The starting design is a 68-residue minibinder that lays two helices against its target, the bacterial ribonuclease VapC. Every structure and binding outcome here comes from computational prediction rather than measurement.

Target sequence: MIIVDTTIWIDYFNGIRTLHTDWLDDQLTRQRLGLTDLILCEVLQGVRDDRQWQQLRRDLLKFEVFETGGINLAIAAAQNYRRLRRQGLTIRATIDGLIATFCLLSGYELLHNDRDYDAFESALGLKVIHP

Starting design: MTEAELIRIQLSDVDALESIHKKWPQYTGEELGDGELSPGAKWRIRRLRIHRRRLRAMLARAEREEAA

On the binder's first helix, L17, I20 and W24 cover a largely hydrophobic patch around target F13, L56 and F63. The second helix presents R44 and R47 to an acidic stretch formed by target D22, D25 and D26. Each round modifies the parent sequence, meaning the best design so far, and is judged against it.

## Round 1: L6A+A41E

Binder L6 rests against target R32, while binder A41 only grazes target G15. Would L6A+A41E be a step backward for this binder?

Result: Yes, predicted binding worsens, and the parent sequence stays. A6 has no steady partner, and E41 meets target N14. Binder Q10 also loses a hydrogen bond, and binder R44 its salt bridge to target D25. Shortening the leucine may loosen this end of the interface, but either substitution could be responsible.

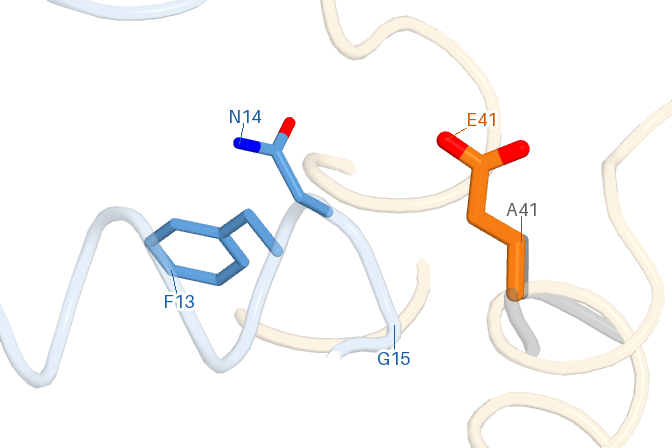
A41E beside target F13, N14 and G15, with the old side chain in gray, the new one in orange and target residues in blue. The close-ups each come from a single predicted structure, whose polar contacts are dashed; the text follows the consensus of the predictions, so the two can differ.

## Round 2: M1I+L6Y

Binder M1 brushes target R32, the residue that binder L6 leans on. If M1I+L6Y were made, would you expect a stronger or weaker binder?

Result: Neither; the prediction is comparable to before, so the parent sequence stands. I1 makes no lasting contact, while Y6 still lies against target R32. Position 6 appears to have room for a ring.

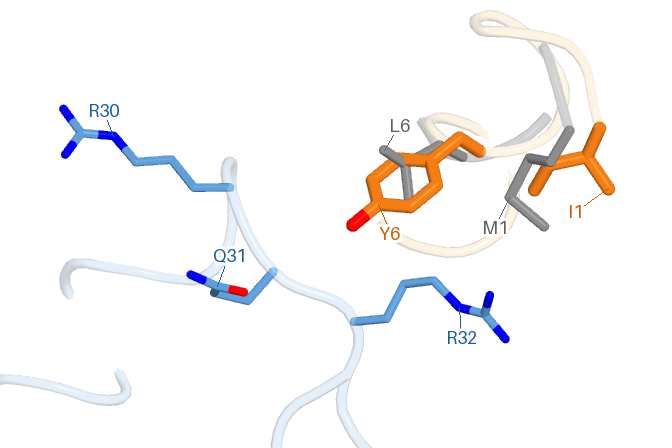
L6Y and M1I near target R30, Q31 and R32.

## Round 3: Q26S+R47N

Binder Q26 hydrogen-bonds to target Q52, and binder R47 forms salt bridges with target D25 and D26. Can you tell whether Q26S+R47N loses or gains affinity relative to the parent sequence?

Result: It loses predicted affinity and is set aside. S26 bonds to target Q52 through its own backbone, and N47 offers target D25 a hydrogen bond in place of the salt bridges. Binder K23 also loses its bridge to target D59. Weaker charge pairing may outweigh new hydrogen bonds from binder Y27, though the two substitutions cannot be separated.

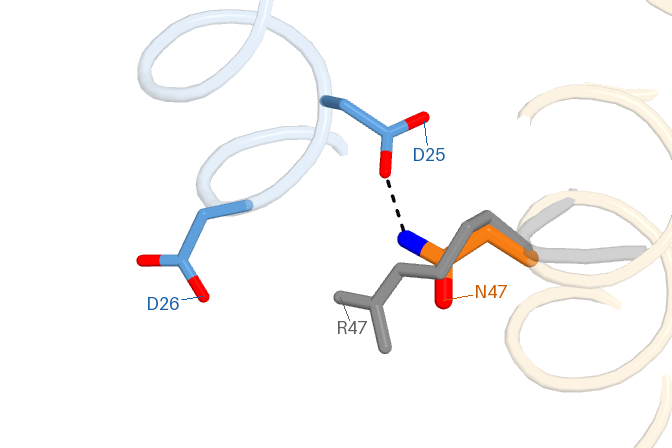
R47N with target D25 and D26.

## Round 4: L17M+R47Y

Binder L17 nestles among target Y12, F13, L28 and F63, while binder R47 pairs with target D25 and D26. Is binding lower or higher after L17M+R47Y?

Result: Much lower in the prediction, and the variant is discarded. It cannot be placed reliably on the target, so its contacts are unknown. Flexible methionine may fit the hydrophobic patch less well, tyrosine may suit the acidic stretch poorly, or both.

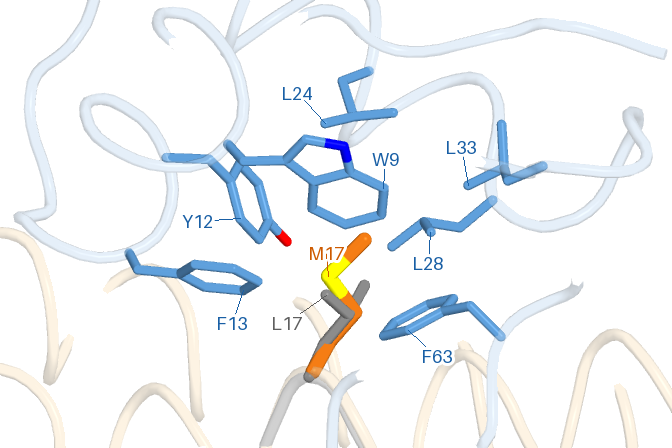
L17M among target residues including Y12, F13, L28 and F63.

## Round 5: R47M+H51N

Binder R47 bridges to target D25 and D26. One turn along, binder H51 bonds to the backbone of target D25 and touches target L28 and T29. Would you keep R47M+H51N or drop it?

Result: Either way; modelled binding hardly shifts, and the parent sequence is retained. N51 reproduces the histidine's contacts, and M47 lies along target D25 without any salt bridge. This suggests that charge at position 47 is dispensable, at least in this pairing.

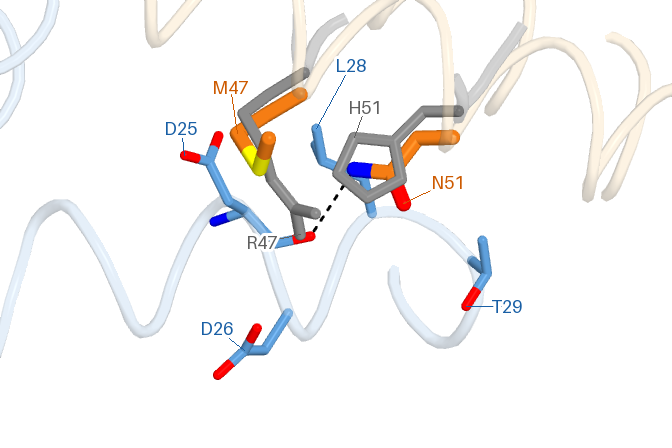
H51N and R47M facing target D25, D26, L28 and T29.

## Round 6: I20V

Binder I20 sits against target F13, L56, D59 and L60. Would I20V be a step backward?

Result: Yes, computed binding worsens, so isoleucine stays. Valine, one carbon smaller, no longer reaches target L60. Binder W24 loses contact with target F13, and binder K23 its bridge to target D59. The likely cause is an underfilled hydrophobic patch that unsettles its neighbours.

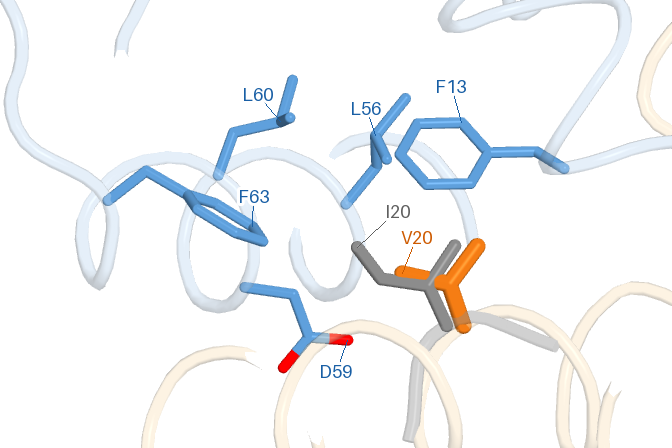
I20V surrounded by target F13, L56, D59, L60 and F63.

## Round 7: D13S+K23E

Binder D13 touches target F63, while binder K23 lies along target Q55 and forms a salt bridge with target D59. Would D13S+K23E make a stronger or weaker binder?

Result: Weaker, by prediction, and neither substitution is kept. S13 and E23 still touch target F63 and Q55 respectively, but the bridge disappears, as does binder W24's hydrogen bond to target N14. Repulsion between E23 and target D59 is plausible, although K23E is not tested alone.

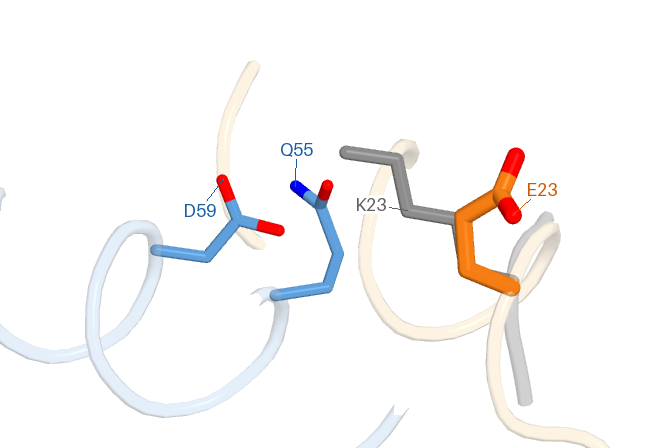
K23E next to target Q55 and D59.

## Round 8: R44Y

Binder R44 touches target Y12, hydrogen-bonds to target T21 and the I16 backbone, and forms salt bridges with target D22 and D25. It also lies near target R17, another positive charge. Could you tell me whether R44Y loses or gains affinity?

Result: It gains a great deal of predicted affinity and becomes the parent sequence. Y44 fits against target Y12, R17, T21 and D25, with hydrogen bonds to T21 and D22. Binder S38 and H51 gain hydrogen bonds, while binder H21 loses its bonds to the target backbone. Tyrosine probably relieves the repulsion while filling the site with a ring that can still make polar contacts.

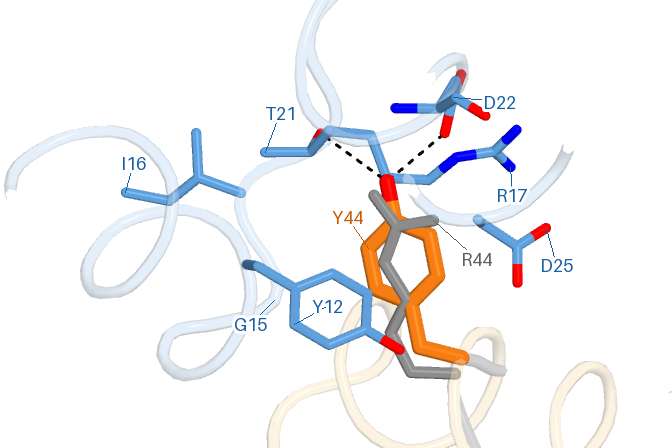
R44Y amid target residues including Y12, R17, T21, D22 and D25.

## Round 9: D13N+W43Y

Binder D13 contacts target F63, and binder W43 leans on target R17. Is binding lower or higher after D13N+W43Y?

Result: Neither; it is predicted to be essentially the same, and the R44Y parent sequence remains. Both contacts survive, and Y43 adds a hydrogen bond to target R17. Such a bond may bring little because it replaces bonds to water.

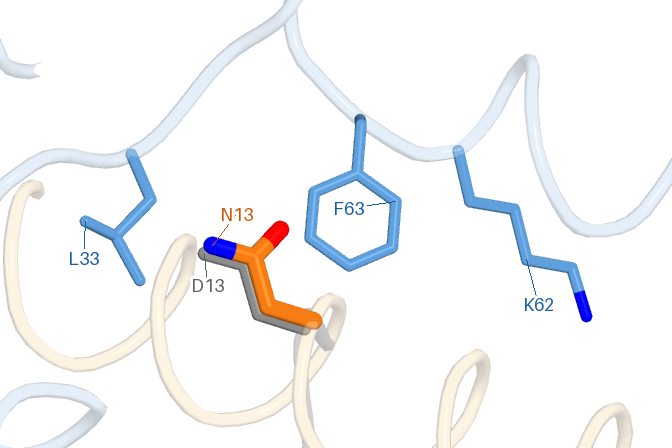
D13N near target L33, K62 and F63.

## Round 10: Y27W+W43Y

Binder Y27 now touches target V47, Q52, Q55 and L56, and binder W43 still meets target R17. Would you keep Y27W+W43Y or drop it?

Result: Either way; expected binding is about level, so the parent sequence holds. W27 gives up target V47 but hydrogen-bonds to target Q55. Y43 again bonds to target R17, while binder S38 loses its bond to target N14. The gains and losses may cancel.

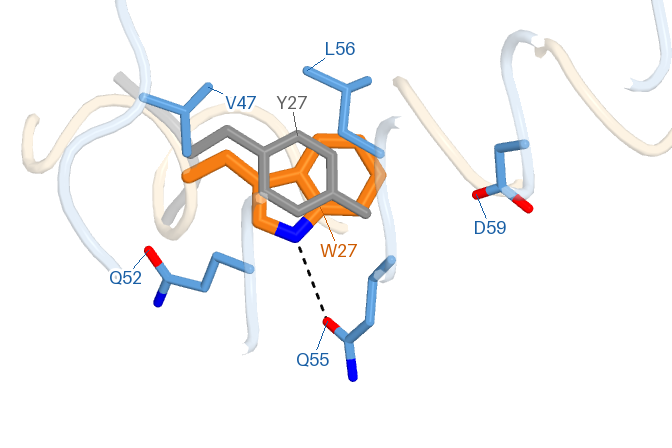
Y27W with target V47, Q52, Q55, L56 and D59.

## Round 11: Q10F

Binder Q10 rests on target T29 and hydrogen-bonds to the backbone of target Q31. Would Q10F be a step backward?

Result: Yes, predicted binding worsens sharply, and the variant is dropped. No dependable bound arrangement emerges. Phenylalanine cannot make glutamine's side-chain hydrogen bond, but there are no new contacts to show whether that is the cause.

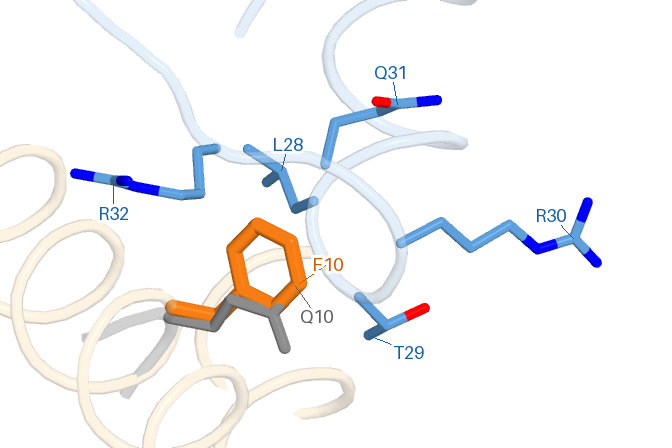
Q10F, laid onto the earlier design's pose, beside target L28 through R32.

## Round 12: Q10F+M58R

In the parent sequence, binder Q10 still meets target T29 and Q31, while binder M58 only skims target T29. If Q10F+M58R were made, would you call the result a stronger or weaker binder?

Result: Stronger in the prediction, and the pair joins R44Y in the parent sequence. F10 spreads across target T29, R30, Q31 and R32. R58 hydrogen-bonds to the backbone of target T29, and binder L48 now reaches target L28.

Adding M58R therefore reverses the effect of Q10F, perhaps by supplying a replacement backbone anchor that lets the ring settle. Whether M58R would help alone is untested.

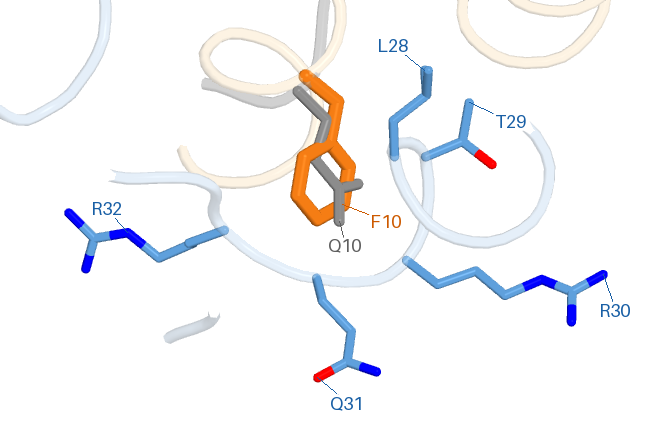
Q10F alongside target L28, T29, R30, Q31 and R32.

## Round 13: S19K+Y44V

Binder S19 hydrogen-bonds to target D59. Binder Y44 lies among target Y12, G15, R17 and D25, bonding to target T21 and D22. Would you say S19K+Y44V loses or gains affinity?

Result: It loses predicted affinity heavily and is rejected. Its placement is too uncertain to read contacts from. Valine lacks tyrosine's reach and hydroxyl, which is a plausible cause, but the long lysine at position 19 could also interfere.

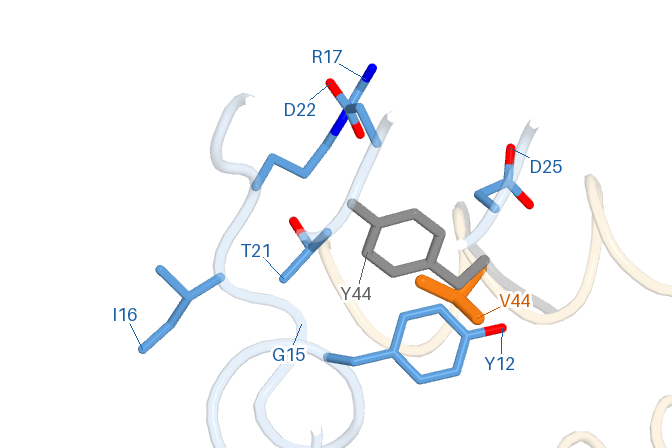
Y44V, laid onto the earlier design's pose, with target residues including Y12, R17, T21 and D22.

## Round 14: D13N

Binder D13 still sits against target F63. Is binding lower or higher after D13N alone?

Result: Neither; computed binding is essentially unchanged, and aspartate stays. N13 keeps the same contact, suggesting that the negative charge matters little here.

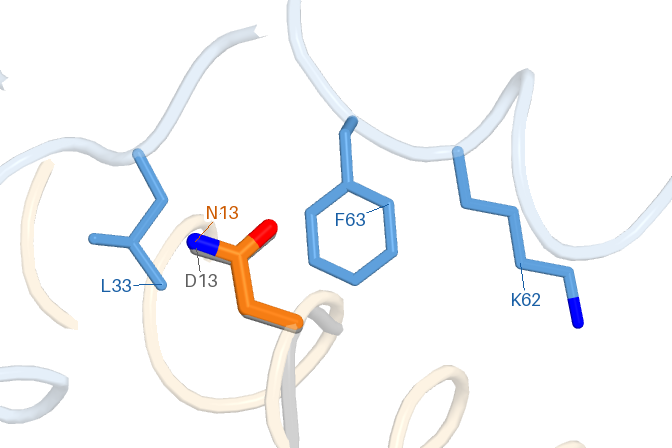
D13N beside target L33, K62 and F63.

## Round 15: Y27W

Binder Y27 currently contacts target Q52, Q55 and L56. Would you keep Y27W or drop it?

Result: Either way; predicted binding scarcely moves, and the parent sequence keeps tyrosine. W27 exchanges target Q55 for V47 while retaining Q52 and L56. This edge seems to accept either ring.

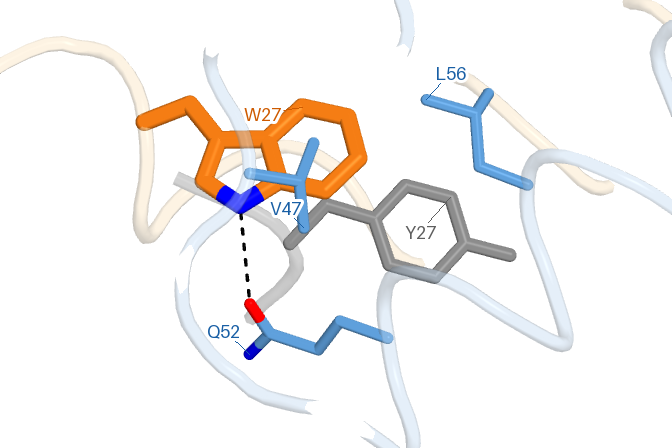
Y27W, with the old binder laid onto the new pose, near target V47, Q52 and L56.

## Round 16: R54E

Binder R54, on the second helix, has no consistent contact with the target. Would R54E be a step backward?

Result: Yes, modelled binding worsens greatly, so arginine is retained. The variant finds no trustworthy position on the target, and direct contacts do not explain the loss. Reversing the charge might disturb the binder's own helices or its longer-range attraction to the target's acidic residues.

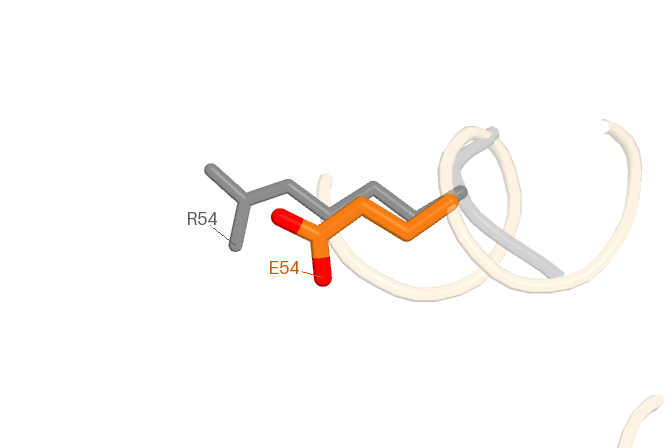
R54E, laid onto the earlier design's pose, with no target residue close enough to be drawn.

## What this target wants from a binder

The best design carries Q10F+R44Y+M58R. It is predicted to bind far better than the starting design, with a confidently modelled interface.

Final design: MTEAELIRIFLSDVDALESIHKKWPQYTGEELGDGELSPGAKWYIRRLRIHRRRLRARLARAEREEAA

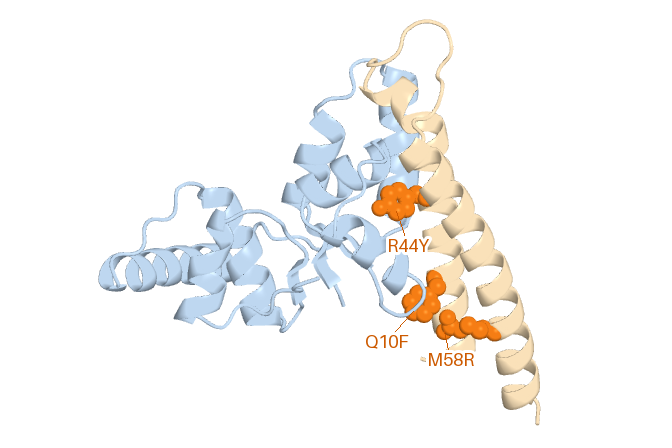
The final complex, with the target in pale blue, the binder in pale orange and the side chains changed by Q10F+R44Y+M58R as orange spheres.

The predictions favor a well-filled hydrophobic centre, with binder L17, I20 and W24 gathered around target F13. At binder position 44 they favor tyrosine, a neutral, hydrogen-bonding ring between target R17 and D22. Against the target loop from T29 to R32, they favor binder F10 when R58 accompanies it.

There is more latitude elsewhere on the binder. Position 13 accepts aspartate or asparagine, and position 27 tyrosine or tryptophan. Within the pairs tried, Y6, Y43, M47 and N51 are also tolerated.

The predictions argue against shrinking binder I20, introducing F10 alone or making R54 acidic, even though R54 has no steady target contact. Less certainly, because each came with a second substitution, they discourage replacing binder L17, trimming Y44 to valine or placing a negative charge at position 23, opposite target D59.